# Editing a nanobody against the flagellar protein FliS

The starting design is a 116-residue nanobody that sits against a helical face of FliS, a flagellar biosynthetic protein from Polynucleobacter. Residues are numbered sequentially along each chain, not by an antibody scheme.

Target sequence: MNKAALKYADGNNLTSVMAADARELIVLIHERIFDHLTTAKKALENDQMPADSFVKASDLIIKGLLGCLDYKKGKEIAENLSVIYLWSIQELISARAERSADKVQDVINTLTPLYEAWVEISDRV

Starting nanobody: EVQLVESGGGLVQAGGSLGLSCSASGLSIEDYSMGWYRQAPGKQREFVARIFTGGSTIYADTVKGRFTISRDNAKNTVYLQMNSLKPEDTAVYYCSSRSLSASRYWGQGTLVTVSS

Predicted structure:
Amino acid sequence: MNKAALKYADGNNLTSVMAADARELIVLIHERIFDHLTTAKKALENDQMPADSFVKASDLIIKGLLGCLDYKKGKEIAENLSVIYLWSIQELISARAERSADKVQDVINTLTPLYEAWVEISDRV
Amino acid sequence: EVQLVESGGGLVQAGGSLGLSCSASGLSIEDYSMGWYRQAPGKQREFVARIFTGGSTIYADTVKGRFTISRDNAKNTVYLQMNSLKPEDTAVYYCSSRSLSASRYWGQGTLVTVSS
């Protein structure tokens, strides 16, 4: 999954799937996701169940990222991004069920190149 | 005036370690997302590591497990600890700050050379 995310981290591809006025919001949404995932990972490492962090991270991916993709303009690129974001949700479901800090880290790793690409696009304006 | 000043670069043998520092003035790093980037000769600048205002961190795939970003808000300084260095880590390393309003500042860079 990380290599697929890197393939679609090209800034020119990303401008086709997200409106210009939403770019900074998308960056902020990813930052909040990383905060919740980091909290979840730390809690699991301390043998705690961070249900709230899993819910909040998943909600941000669904409502903030998947809900904002422009499938009409972005077509294949929007579909491929949705696959990555949906995979992230599925992996978080598995991480919660298995209490796996490693799977939470895998989601962090997969989302990192997309985040940096969104930052680069947002900084252009 | 905002300034970011990197230090700690130098020549190191493969397998070795090196610590970089980024001293900030004109801003309080606790209010900014702080990051490290690097640029090897003839290549585009690439992301290395970031620490968010809340303390969470992310890393490029190529440096995970070897590099650690940290910060000391009292000293207004960000660090990059680089372990198990490889020749492909040779680059100019840049410190960067980013606010929620997308204001971004860059340092001048510090050269790291890893010999085989």

All structures here are computed, and each effect on binding is judged from a model's score for the interface, with nothing measured.

In CDR2, the binder's Phe52 lies against the target's Glu31, Phe34 and Tyr115, and its Ile58 against Phe34, Thr112 and Tyr115. Ser56 hydrogen-bonds to the target's Asp35. The binder's Tyr37, Phe47 and Arg50 gather around the target's Glu116. From CDR3, Arg98 forms salt bridges with Glu24 and Asp123, Arg104 also pairs with Asp123, and Leu100 rests on Leu28.

## Arg50Ser/Ser101Gly

This variant is expected to be a stronger binder than the starting design. In CDR2, the binder's Arg50 gives up its packing on the target's Tyr115 and its salt bridge with Glu116, which the serine only grazes. In CDR3, Gly101 makes a backbone hydrogen bond to the target's Glu24, where Ser101 had little contact.

New hydrogen bonds also run from the binder's Ser33 to Glu31 and from Thr53 to Arg32. Smaller side chains may let the loops settle more comfortably, though neither edit can be credited alone. Both carry forward in the running best.

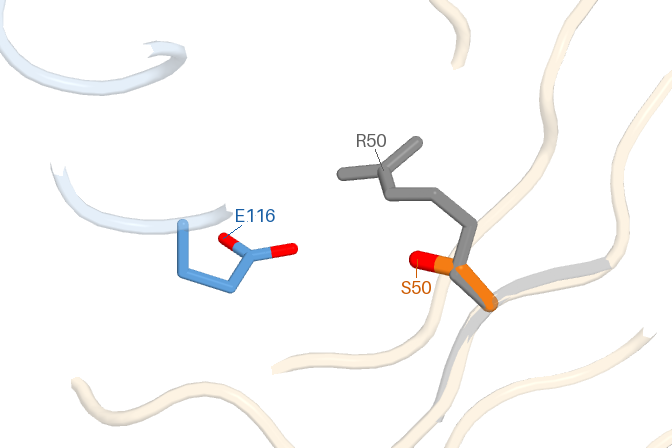
Arg50Ser near the target's Glu116, with the old binder laid onto the new pose, the old side chain in gray, the new one in orange and target residues in blue. Throughout, dashed lines are the polar contacts of just the one model drawn; the text counts only contacts that most of the models share.

## Ser33Ala/Phe52Arg

The pair ranks far worse than the running best, and the model cannot place the binder with confidence. Alanine lacks the hydroxyl that CDR1's Ser33 offers to the target's Glu31. Arginine puts a flexible, charged chain where Phe52 meets the target's Phe34 and Tyr115. Either change could be responsible, and both are dropped.

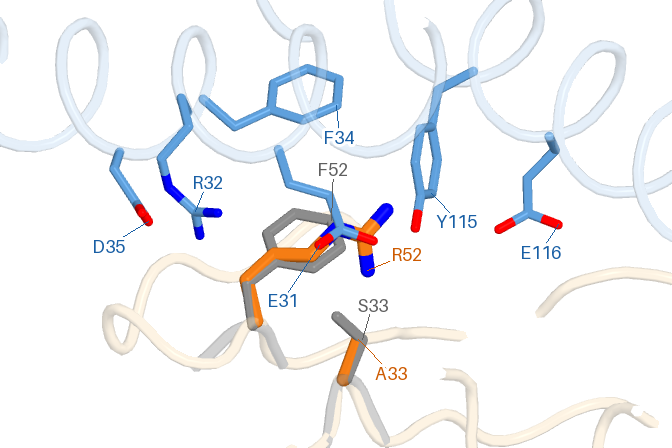
Phe52Arg and Ser33Ala laid onto the earlier design's pose, with the target's Glu31, Phe34, Tyr115 and nearby residues.

## Gly55Asp/Tyr59Ile

Together these CDR2 edits are expected to hurt, so the running best stands. The binder's Asp55, like the glycine, hardly reaches the target's Asp35, and Ile59 loses the tyrosine's faint contact with Thr112.

The larger changes are indirect. The CDR2 backbone gains hydrogen bonds to Asp35 and Leu100 picks up the target's Leu28, but the binder's Tyr37 lets go of Glu116 and Ile58 leaves Tyr115. Those losses plausibly outweigh the gains.

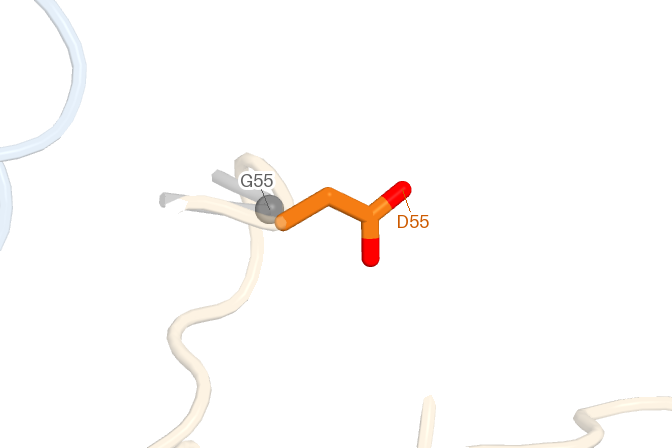
Gly55Asp, with no target residue close enough to be drawn.

## Phe52Tyr

This edit is predicted to be very harmful, leaving no reliable pose, and is not kept. The only addition is a hydroxyl on the binder ring that lies against the target's Glu31, Phe34 and Tyr115. The likely reading is that this site has no room for an extra polar group, or no good partner for it.

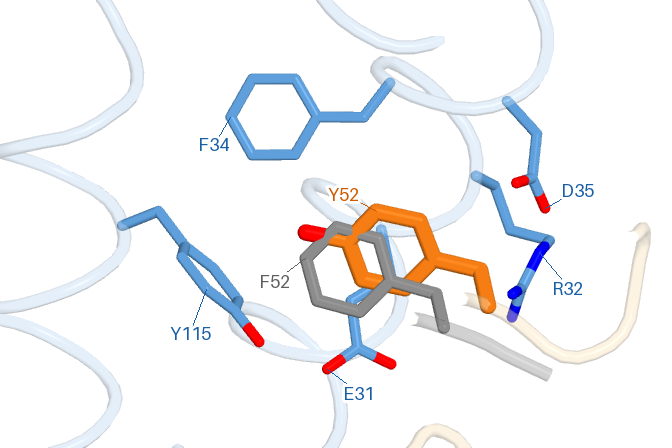
Phe52Tyr beside the target's Glu31, Arg32, Phe34, Asp35 and Tyr115.

## Ser50Ala/Ser56Val

By the score this variant is far inferior, and its placement is uncertain. The binder's Ser50 has little contact to lose, whereas Ser56 hydrogen-bonds to the target's Asp35 and sits against Thr38. A branched, nonpolar valine cannot make that side-chain bond and may crowd the helix. That makes it the likelier cause, although the edits are not separated. Both serines stay.

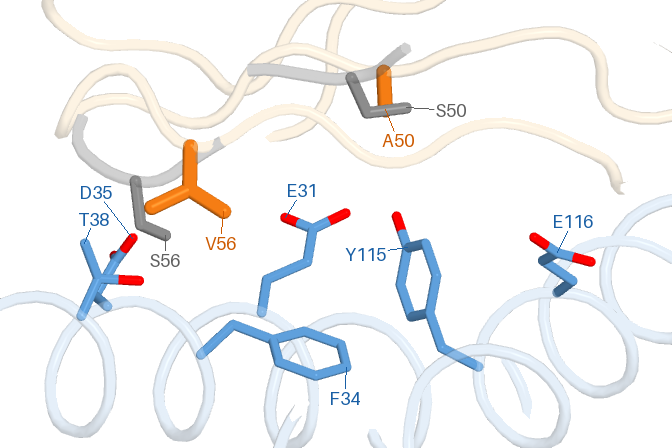
Ser56Val and Ser50Ala among target residues including Asp35, Thr38 and Glu116.

## Gly54Arg

Gly54Arg ranks better and joins the running best. Glycine at this CDR2 position only brushes the target's Arg32 and Asp35, while arginine lies against both. The added surface, perhaps helped by attraction to Asp35, seems to outweigh both the nearby positive charge of Arg32 and the loss of the binder's Thr53 hydrogen bond to it.

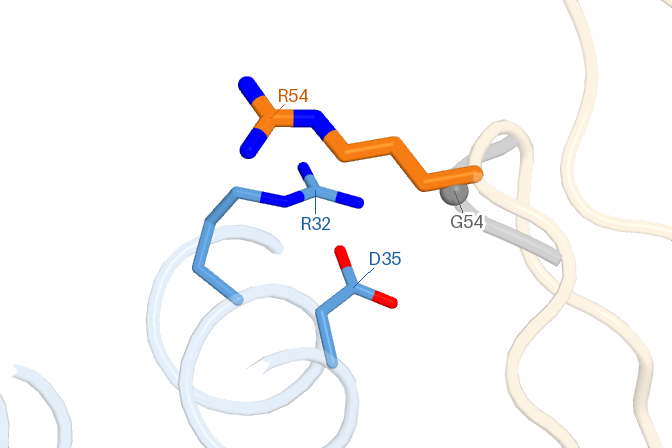
Gly54Arg next to the target's Arg32 and Asp35.

## Arg54Glu/Ser56Tyr

This combination is expected to be a much weaker binder, with no trustworthy pose, and is set aside. Glutamate at binder position 54 could suit the target's Arg32, but it also brings a negative charge near Asp35. Tyrosine asks for far more room than Ser56 occupies against Asp35 and Thr38. Repulsion and crowding are both plausible.

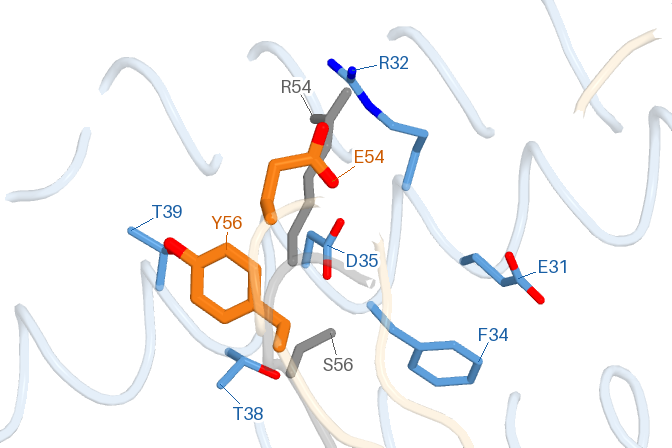
Ser56Tyr and Arg54Glu with target residues including Arg32, Asp35 and Thr38.

## Leu100Tyr

The edit is predicted to be harmless but no real help. The binder's Leu100 now rests on the target's Glu24, and the larger ring extends that contact to Leu25. Meanwhile the binder's Ile58 slips off Thr112, which may cancel the gain. The running best keeps its leucine.

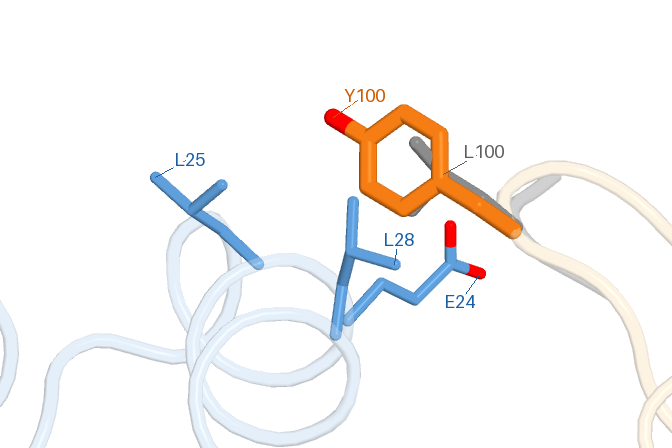
Leu100Tyr beside the target's Glu24, Leu25 and Leu28.

## Ser56Gly/Leu100Tyr

This pair is superior by the score and becomes the running best. The binder's Gly56 bonds to the target's Asp35 through its backbone, so the link survives without a side chain. Next door, the backbone of Thr57 gains a hydrogen bond to Thr38, and Thr53 recovers its bond to Arg32. In CDR3, Tyr100 covers the target's Leu25 and Leu28 as well as Glu24.

Since Leu100Tyr alone makes little difference, the gain points to Ser56Gly, either by itself or in cooperation with the tyrosine. Glycine may let CDR2 lie closer to the helix, which would also fit the poor showing of the variants with valine or tyrosine there.

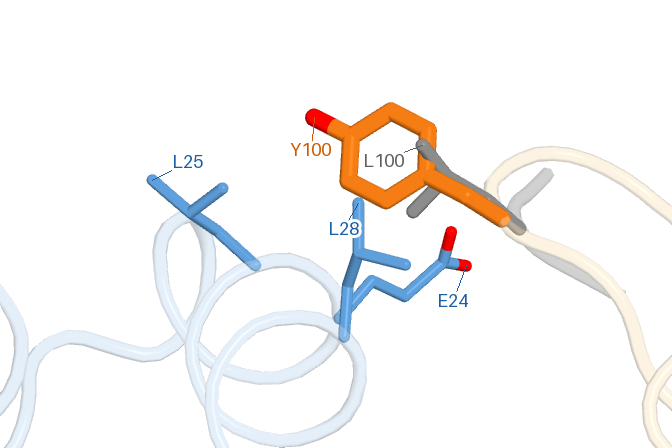
Leu100Tyr with the target's Glu24, Leu25 and Leu28.

## Gly101Tyr/Arg104Glu

These CDR3 edits are expected to hurt badly, and the model finds no convincing pose. Tyrosine adds bulk where the backbone of the binder's Gly101 meets the target's Glu24. Glutamate replaces Arg104's salt bridge to Asp123 with a like-charge pairing. Either could unseat the loop, and neither is retained.

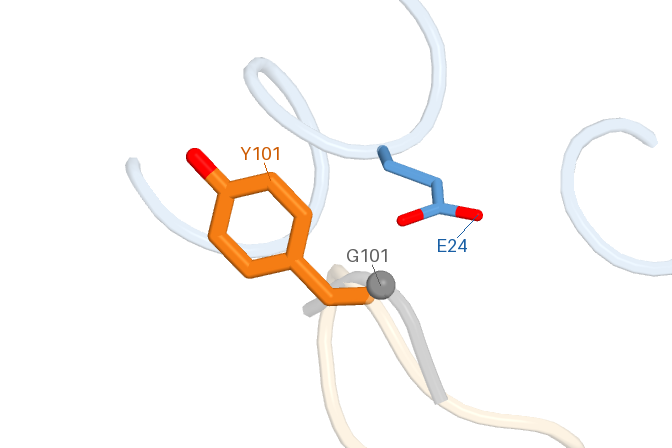
Gly101Tyr laid onto the earlier design's pose, near the target's Glu24.

## Arg54Tyr

Arg54Tyr ranks about level with the running best, which keeps its arginine. Tyrosine covers the same target residues, Arg32 and Asp35, without the like-charge encounter, and the binder backbone at positions 54 and 55 now hydrogen-bonds to Asp35. A positive charge here therefore looks unnecessary.

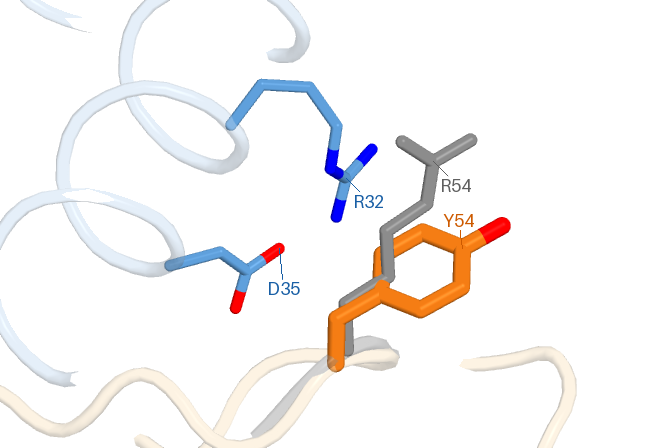
Arg54Tyr beside the target's Arg32 and Asp35.

## Thr53Ser/Arg54Gly

The score hardly changes with this pair, and it is not adopted. The binder's Ser53 keeps a hydroxyl and the bond to the target's Arg32. Gly54 gives up arginine's packing, but it and Gly55 make backbone bonds to Asp35, while the framework's Phe47 leaves Thr112.

Arginine's earlier advantage over glycine is not seen here. With Gly56 and Ser53 in the loop, backbone bonding may compensate for the missing side chain.

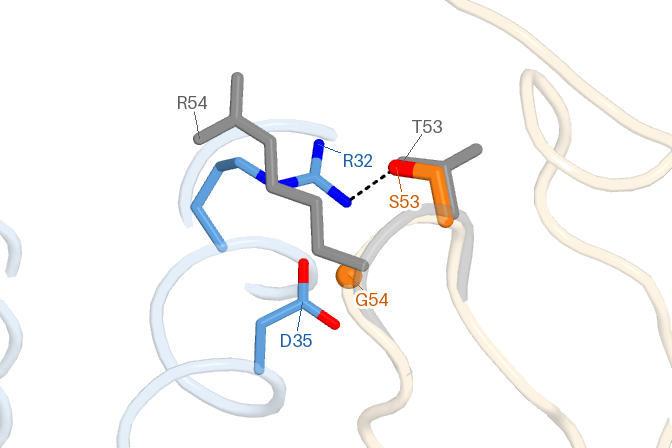
Arg54Gly and Thr53Ser near the target's Arg32 and Asp35.

## Phe52Tyr/Thr57Ser

The variant ranks far worse, lacks a dependable pose and is discarded. The binder's Thr57 reaches the target's Thr38 through its backbone, which serine could also do in principle. Phe52Tyr is the stronger suspect, since on its own it has the same effect in an earlier design.

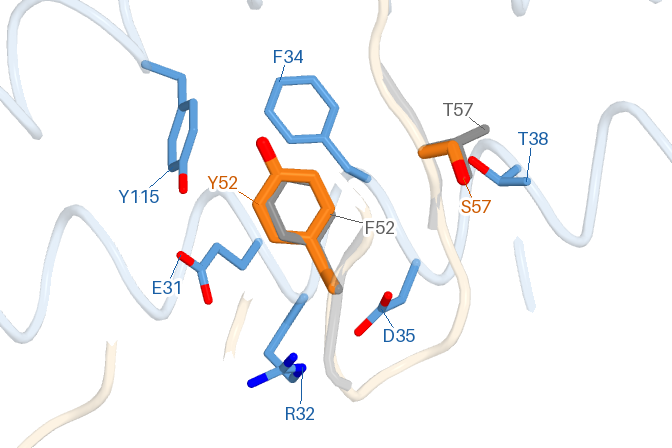
Phe52Tyr and Thr57Ser laid onto the earlier design's pose, with target residues including Phe34, Thr38 and Tyr115.

## Arg54Ile/Ile58Thr

A weaker binder is expected from these edits, so neither carries forward. The binder's Ile54 keeps contact with the target's Asp35 but not Arg32. Thr58 still touches Phe34 and Thr112, and even hydrogen-bonds to the latter, but it no longer reaches Tyr115. Given the tolerance seen at position 54, the loss of nonpolar packing at 58 is the likelier cause, though it is not isolated.

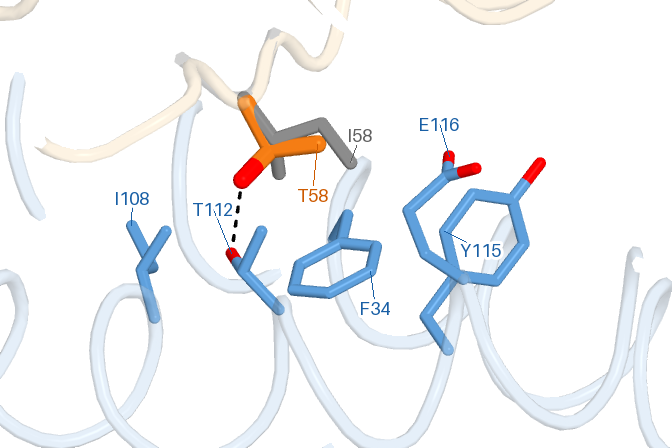
Ile58Thr among the target's Phe34, Ile108, Thr112, Tyr115 and Glu116.

## Ser33Thr/Gly55Thr

This pair is predicted to be harmful, leaving the running best unchanged. The binder's Thr33 keeps the hydrogen bond to the target's Glu31 and adds packing there. Thr55 only skims Asp35, Thr38 and Lys42, while over in CDR3 Arg98 loses contact with Val27. The contacts give no clear explanation. Both variants that replace Gly55 fare worse, so the loop may need its flexibility, but each also carries another edit.

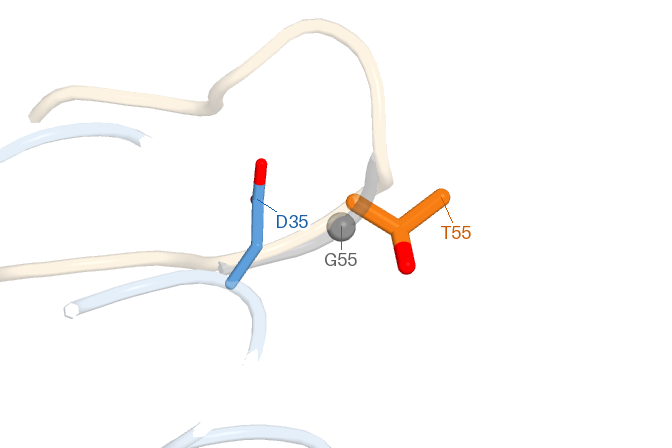
Gly55Thr near the target's Asp35.

## The best design and what FliS wants

The overall best is Arg50Ser/Gly54Arg/Ser56Gly/Leu100Tyr/Ser101Gly. It ranks far better than the starting design, and its predicted interface is confident.

Final nanobody: EVQLVESGGGLVQAGGSLGLSCSASGLSIEDYSMGWYRQAPGKQREFVASIFTRGGTIYADTVKGRFTISRDNAKNTVYLQMNSLKPEDTAVYYCSSRSYGASRYWGQGTLVTVSS

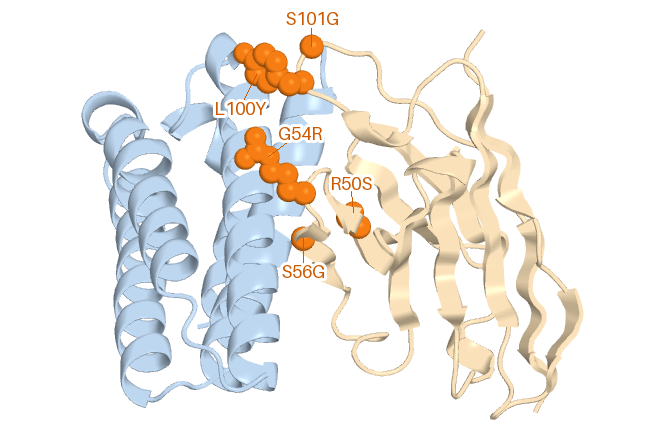
The whole final complex, with the target in pale blue, the binder in pale orange and side chains that differ from the start as orange spheres.

The predictions favor nonpolar side chains over the target's Phe34 and Tyr115, specifically phenylalanine at binder position 52 and probably isoleucine at 58. Beside them, the framework's Tyr37 and Phe47 hold on to Glu116, and serine can replace the salt-bridging arginine at 50.

Along the helix running from the target's Glu31 to Thr38, they favor small residues that hydrogen-bond: serine at binder position 33, threonine or serine at 53, and glycines at 55 and 56, with the backbone at 56 and 57 engaging Asp35 and Thr38. Position 54 is more forgiving, taking arginine, tyrosine or, alongside Ser53, glycine.

In CDR3, the favored arrangement has Arg98 against the target's Val27 and Val119, Tyr100 over Leu25 and Leu28, Gly101 close to Glu24, and Arg104 paired with Asp123.

The clearest thing to avoid is a polar addition at binder position 52, even a single hydroxyl. On the less direct evidence of paired edits, the predictions also disfavor bulk at 55, 56 and 101, a smaller polar residue at 58, and negative charges facing the target's Asp35 or Asp123.